The target is an addiction module toxin of the RelE/StbE family, from Lancefieldella rimae.

Target sequence: MTYEIRFTKTARRQIHEITFYLKKLGPAAANRFLENLRNQIKLLESGVIDYGKSHIKELAAVDIHSCLAGKYVLLYRVLDGTIVILSVFHGSQDYAKLFRESPCGV

Starting nanobody, numbered sequentially along the chain: DVQLVESGGGSVQAGGSLRLSCAASGRTSSRNIMAWFRQAPGKEREFVVAIDRFDGSTSYADSVKGRFTISVDNAKDTVYLQMNSLKPEDTAVYYCAADPFDLPDEDFYSYWGLGTQVTVSS

The two are predicted to dock like this:
């Protein structure tokens, strides 16, 4: 089964901000982030890999899934043939706390 | 996995109008953002306009605001660029581009058309 992929306003803003930040460090860093992100989105769309719910209890309790795109974590929900990418965080961040405290753009 | 085909280019007199089309096909998740860029002879390729296909939000380069309008027909997978009040400095090859994300510059867009020539005579 293939999935439709959608992004919240929050996730789109985060991707733009991360890309802009990484470009300042060098175009190669930004390109690697985007390549990793695009590849992971293609994998999610294919439905071949089931990453399951987050290992973080607070996120799993509200049916949030997570997967990696390089060093970044994608938080997403699966809804009737659609995957909604909710947020993108660097894996070193306390993203469970940041997600809980973020404005809902879903 | 995305193909983009521009059409509608041609020659017009200054003050005239043209409508460009970009027909898209392939993976929809790879083309949420669709954009037009242009390249005049001897110049760097520059951003013209972009649209987010989901929420319809747009952004325009200052040089074309008020004269150019982007629109999308999602049923036909086609984006249009209506160009009014054309000036000789609008002469360029116009390129359709697409990507999943709204990106800060052209170097990051994944998919590109071959371009269509627009020539504006004085």
């Amino acid at each position: 089964m293939t999935y439709e992929i959608r992004f919240t306003k929050t996730a789109r803003r985060q991707i733009h901000e991360i890309t802009f930040y990484l470009k300042k460090l060098g175009p190669a860093a930004a390109n690697r982030f985007l390549e990793n992100l695009r590849n992971q989105i293609k994998l999610l769309e294919s439905g071949v890999i089931d990453y399951g719910k987050s290992h973080i209890k607070e996120l799993a309790a509200v049916d949030i899934h997570s997967c990696l795109a390089g060093k970044y974590v994608l938080l997403y929900r699966v809804l009737d043939g659609t995957i909604v990418i909710l947020s993108v965080f660097h894996g070193s961040q306390d993203y469970a706390k940041l997600f809980r405290e973020s404005p809902c753009g879903v | 996995d995305v193909q983009l085909v521009e059409s509608g280019g041609g020659s017009v007199q200054a003050g005239g109008s043209l409508r460009l089309s970009c027909a898209a096909s392939g993976r929809t998740s790879s083309r949420n953002i669709m954009a037009w860029f242009r390249q005049a002879p001897g110049k760097e390729r520059e951003f013209v306009v972009a649209i987010d296909r989901f929420d319809g939000s747009t952004s325009y380069a200052d040089s074309v605001k008020g004269r150019f309008t982007i629109s999308v027909d999602n049923a036909k997978d086609t984006v249009y660029l209506q160009m009014n009040s054309l000036k000789p400095e609008d002469t360029a090859v116009y390129y359709c581009a697409a990507d999943p994300f709204d990106l800060p510059d052209e170097d990051f867009y994944s998919y590109w058309g071959l371009g269509t020539q627009v020539t504006v005579s004085s």

All structures and binding outcomes here are computational estimates, and none has been measured.

If R27Y+N32Q+D52N were made, binding would probably improve. In the binder's CDR1, Tyr27 gives up a salt bridge to target Glu45 but rests against both Glu45 and Lys42. Where Asn32 only grazed target Arg12, the longer Gln32 hydrogen-bonds to it and to the target's Ile5 backbone, and touches Phe7. In CDR2, Asn52 loses a salt bridge to Arg12. The three replacements share the result and are carried forward.

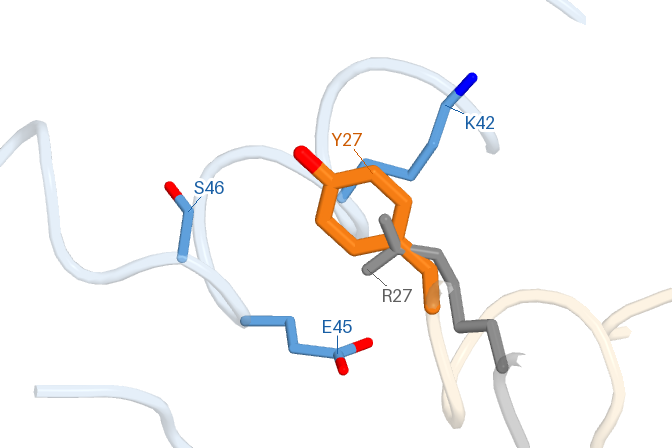
R27Y beside target Lys42, Glu45 and Ser46, with the old side chain gray, the new one orange and target residues blue. Each close-up shows one of several predicted models, with close polar atoms joined by dashes; the discussion ignores those that don't recur across predictions.

With P100V+D107Y+Y111F, all in CDR3, the binder is predicted to perform about like the best design so far. Unlike Asp107, Tyr107 lies against target Thr19, Lys23, Ala30 and Leu34. However, Val100 loses packing with target Arg38 and Ile41, Phe111 loses a hydrogen bond to target Lys42, and the binder shifts. Gains may offset losses, and nothing is kept.

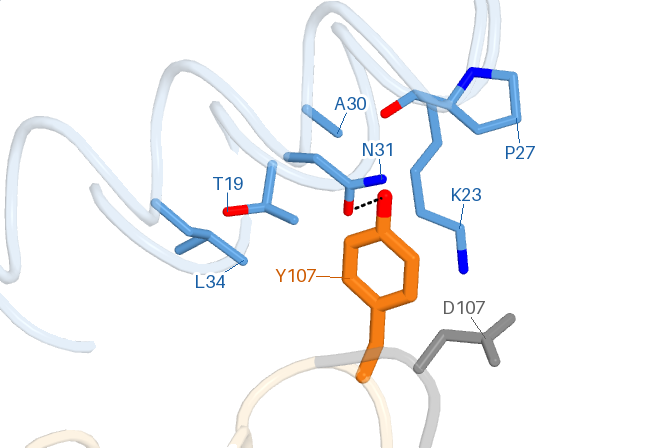
D107Y near target Thr19, Lys23, Pro27 and Asn31.

Predicted affinity following T28L+S29T+L103Y+S110N turns out far lower. Beforehand, binder Thr28 and Ser29 hydrogen-bond to target Glu45, Leu103 touches target His16 and Leu34, and Ser110 hydrogen-bonds to target Arg38. Larger side chains may crowd these sites, but the variant cannot be placed reliably.

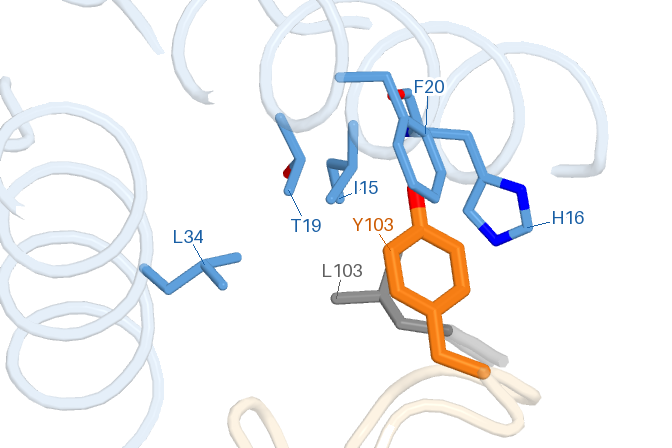
L103Y overlaid on the earlier pose, near target His16 and Leu34.

The I33P+D107N+F108L variant is expected to lose much of its affinity. Of the original binder residues, only Phe108 makes substantial contact, with target Thr19, Phe20, Lys23 and Leu34. Leucine may cover this helical surface less well, and proline may distort CDR1, though no dependable structure emerges to show either.

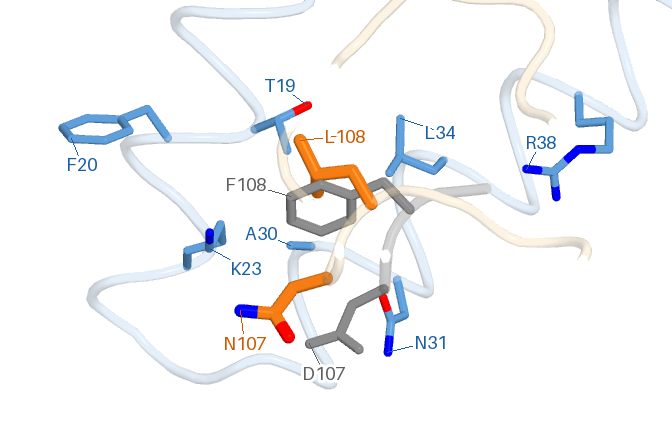
F108L+D107N near target Thr19, Phe20, Lys23 and Leu34.

If F54L+F108Y+S110K were made, binding would probably be severely compromised. Binder Phe54 originally rests on target Arg6, while Ser110 and the Phe108 backbone hydrogen-bond to target Arg38. Lysine beside that arginine could be repelled, but the new arrangement is uncertain.

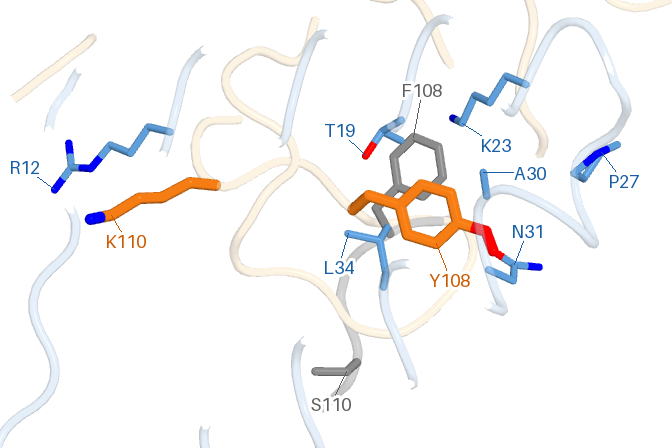
F108Y+S110K with target Thr19, Lys23 and Leu34.

With D99E+F101L+D105W, the binder is predicted to fall far short of the best design so far. Its Asp99 and Asp105 had formed salt bridges with target Arg38 and Lys23, and its Phe101 sat among target Phe7, Ile15, Leu34 and Leu37. Charge pairing and hydrophobic filling change together, and without a trustworthy pose no single replacement can be blamed.

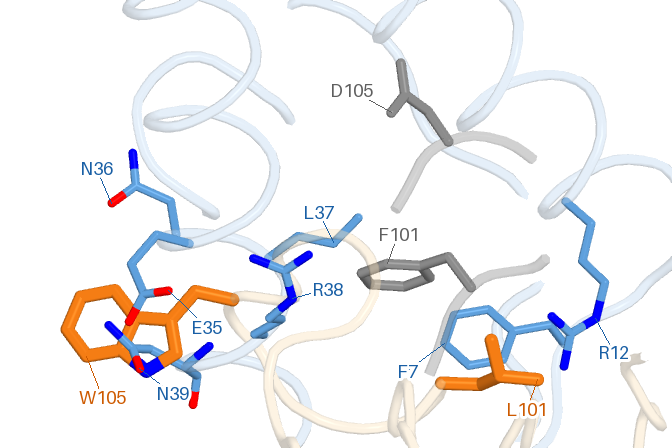
F101L+D105W overlaid on the earlier pose, with target Phe7, Leu37 and Arg38.

Computed affinity following T28H+I33L+F54Y+L103V is much lower. This trial alters binder residues in all three loops, previously facing target Glu45, Arg12, Arg6 and His16, respectively. The shorter Val103 may fail to reach the target, but the variant's contacts are unresolved.

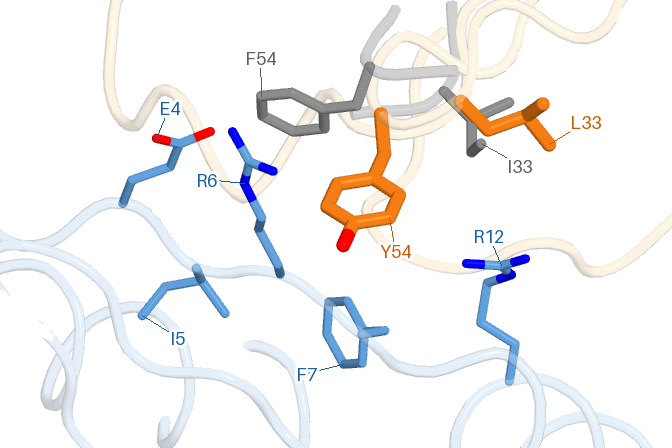
F54Y+I33L near target Glu4, Arg6 and Arg12.

The N52D variant is expected to lose affinity. It restores the binder aspartate that paired with target Arg12 in the starting design, yet yields no reliable pose. Asn52 hardly meets that arginine, so the contacts do not explain its advantage.

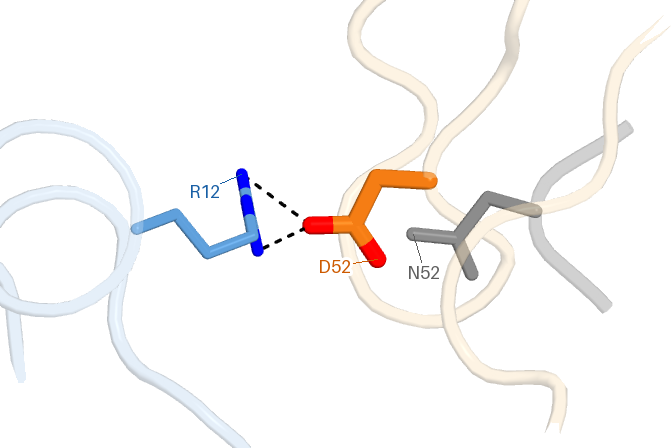
N52D beside target Arg12.

If Y111E were made, binding would probably suffer greatly. Binder Tyr111 hydrogen-bonds to target Lys42, and although glutamate could in principle pair with lysine, no convincing complex results. Perhaps the ring helps support CDR3.

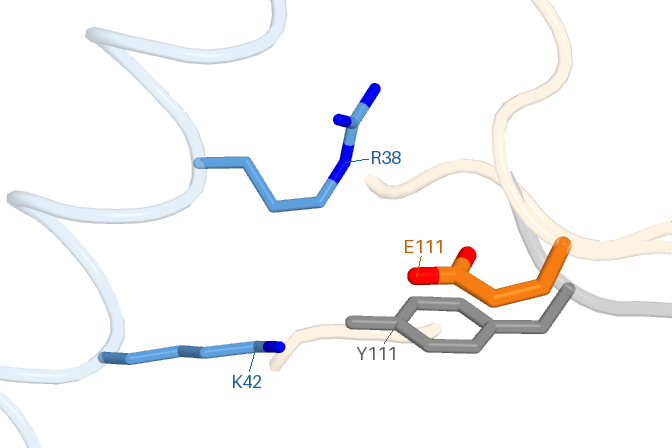
Y111E near target Arg38 and Lys42.

With S29I+F54L+E106A+D107E, the binder is predicted to outperform the best design so far. Ile29 gives up serine's side-chain hydrogen bond to target Glu45 but brings more hydrocarbon against target Ile5 and Ile41. Leu54 reaches target Glu4 as well as Arg6, and Glu107 gains a salt bridge to target Lys23. Position 106 makes no lasting contact either way. All four replacements are carried forward.

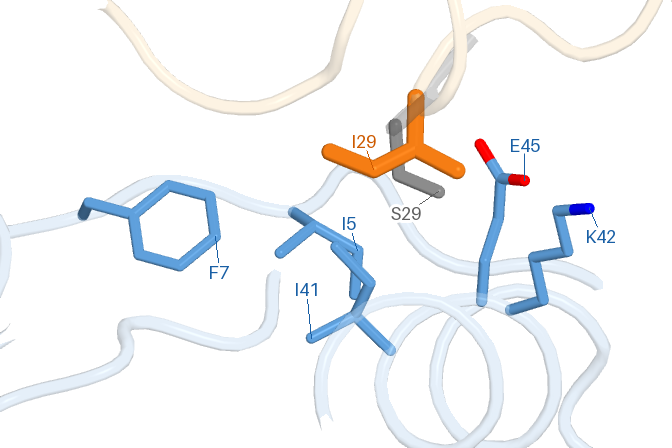
S29I among target Ile5, Ile41, Lys42 and Glu45.

Predicted affinity following P100I turns out far higher. Binder Pro100 already touches target Arg38 and Ile41. Ile100 keeps both, reaches target Phe7, and makes a backbone hydrogen bond to Arg12. It probably fills the hydrophobic space between strand and helix better than proline, or than the shorter valine tried earlier with other replacements. Ile100 is kept.

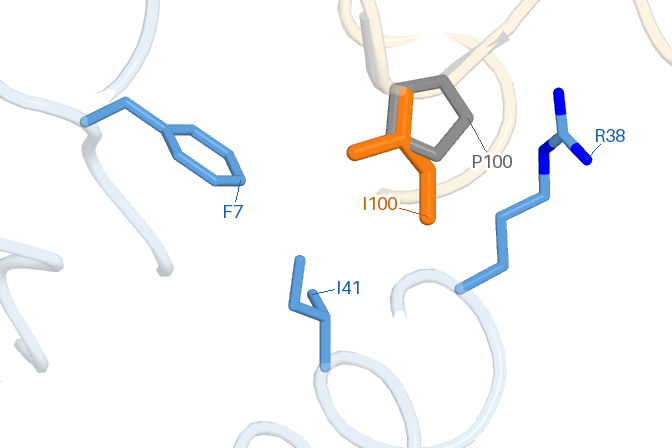
P100I among target Phe7, Arg38 and Ile41.

The L103F variant is expected to lose affinity. Binder Phe103 meets the same target residues as leucine, namely His16, Thr19 and Leu34, so the contacts alone give no reason. The rigid ring may simply fit less comfortably.

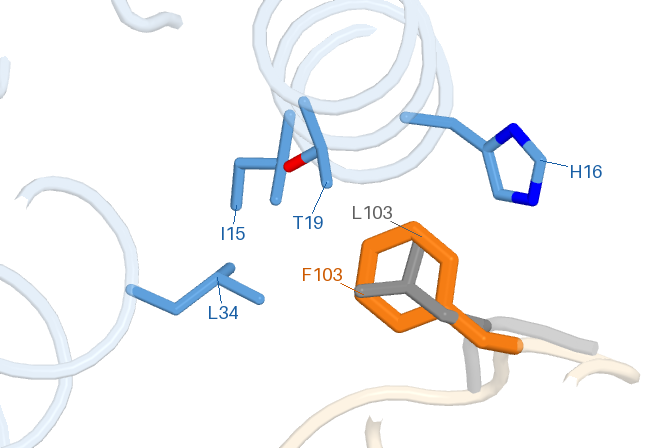
L103F near target His16, Thr19 and Leu34.

If I29S were made, binding would probably weaken. Binder Ser29 regains its hydrogen bond to target Glu45 but loses isoleucine's packing against Ile5 and Ile41, and some packing elsewhere disappears too. This reversal isolates one of the four replacements kept earlier and suggests that hydrophobic contact is worth more here than the hydrogen bond.

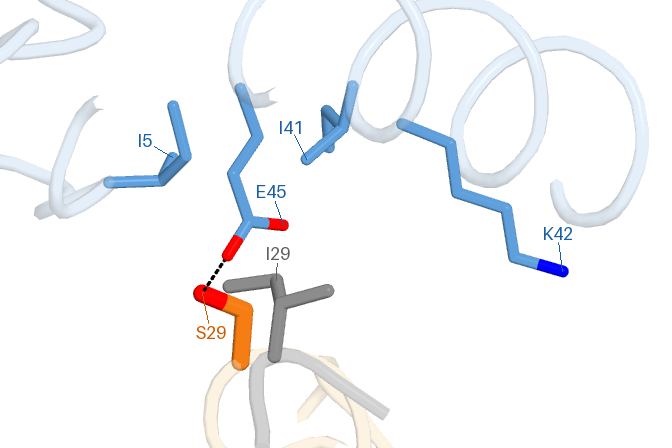
I29S near target Ile5, Ile41 and Glu45.

With L103E, the binder is predicted to underperform the best design so far by a wide margin, and its placement becomes uncertain. Putting glutamate where leucine meets target His16, Thr19 and Leu34 would probably bury a charge in a poorly suited spot.

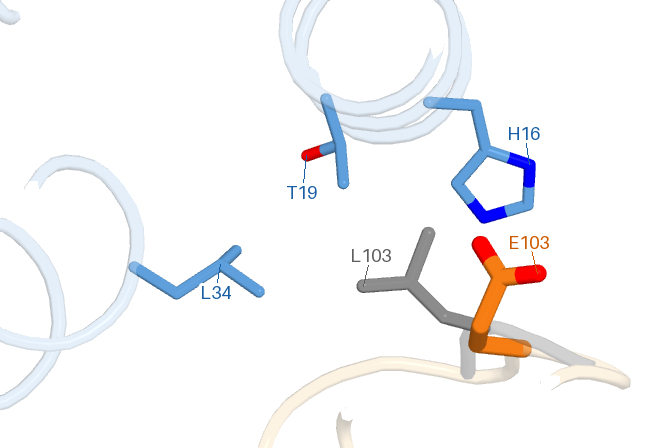
L103E overlaid on the earlier pose, near target His16, Thr19 and Leu34.

Modelled affinity following F108V is far lower. Binder Val108 retains the backbone hydrogen bond to target Arg38 but loses the ring's contacts with Thr19, Lys23, Ala30 and Leu34. Valine seems too small to span this patch.

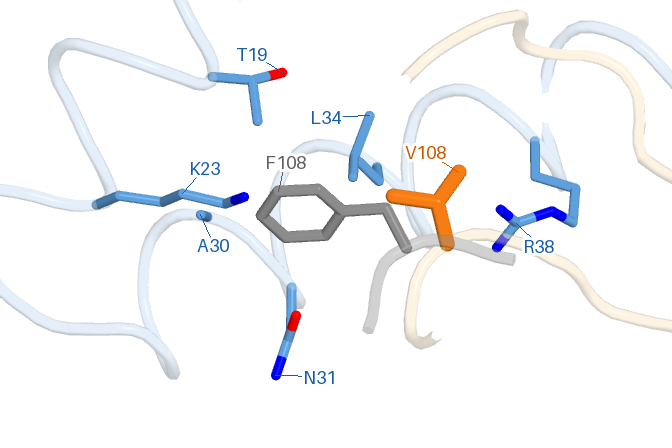
F108V near target Thr19, Lys23, Leu34 and Arg38.

The I29S+L103G+E107D variant is expected to lose a great deal of affinity. Binder Ser29 again sheds packing, Gly103 only brushes target His16, and Ile100 loses touch with target Phe7. Asp107 forms a salt bridge to target Lys23, which Glu107 by now scarcely reaches, but this apparently cannot compensate.

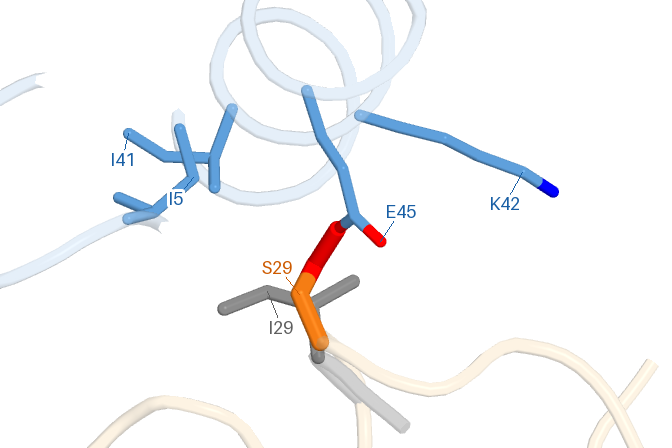
I29S with target Ile5, Ile41, Lys42 and Glu45.

If L54Y+F108Y+Y111E were made, binding would probably be compromised. Binder Tyr54 gains a hydrogen bond to target Arg6 but leaves Glu4, and Tyr108 loses target Lys23 and Ala30. Glu111 finds no steady partner where tyrosine had skimmed target Lys42. Any of these changes could contribute.

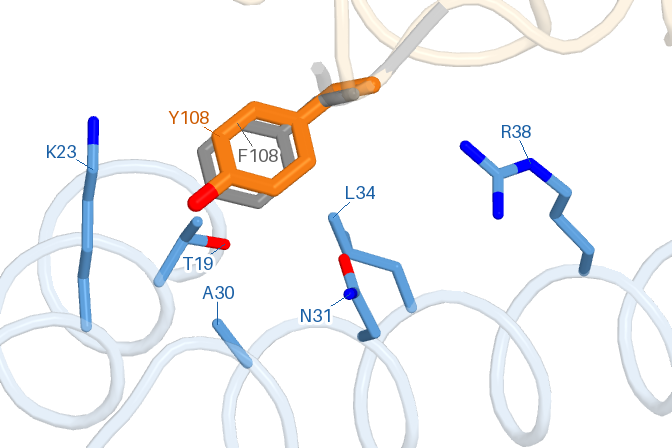
F108Y near target Thr19, Lys23, Ala30 and Leu34.

With F108R, the binder is predicted to do far worse than the best design so far, and no credible pose is found. The likely reason is that a positive charge replaces a hydrophobic ring next to target Leu34 and the like-charged Lys23.

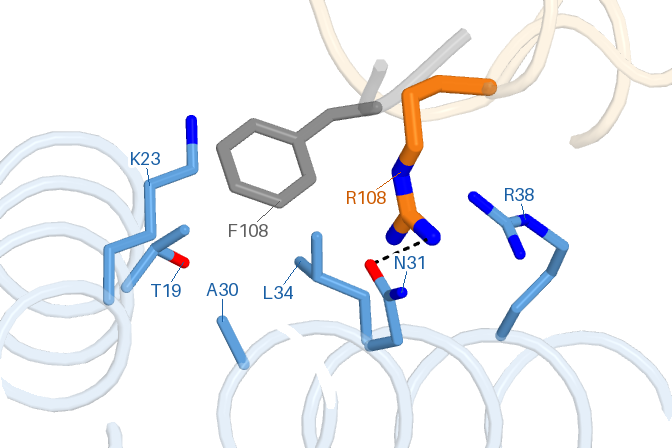
F108R near target Lys23, Leu34 and Arg38.

The best design overall carries R27Y+S29I+N32Q+D52N+F54L+P100I+E106A+D107E and is predicted to bind far better than the starting nanobody.

Final sequence: DVQLVESGGGSVQAGGSLRLSCAASGYTISRQIMAWFRQAPGKEREFVVAINRLDGSTSYADSVKGRFTISVDNAKDTVYLQMNSLKPEDTAVYYCAADIFDLPDAEFYSYWGLGTQVTVSS

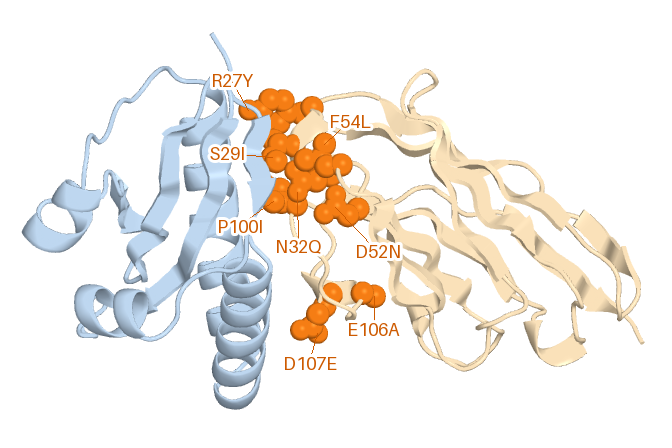
The final complex, with the target pale blue, the binder pale orange and side chains that differ from the start as orange spheres.

The predictions favor a binder with closely fitted hydrophobic side chains. Isoleucine at 29 covers target Ile5 and Ile41, and isoleucine at 100 spans target Phe7 and Ile41. Binder Phe101, never replaced alone, sits among target Phe7, Ile15, Leu34 and Leu37, while leucine at 103 and phenylalanine at 108 cover the helical surface around target Thr19 and Leu34.

Around this core, the favored design gives the target's charges polar partners. Binder Asp99 and Ser110 meet Arg38, Gln32 and Asp102 meet Arg12, Asp105 meets Lys23, and Tyr27 meets Glu45. The predictions discourage serine at 29, phenylalanine or glutamate at 103, and valine or arginine at 108. They also disfavor aspartate at 52 and glutamate at 111, so a nearby positive charge on the target is not reason enough to add a negative one.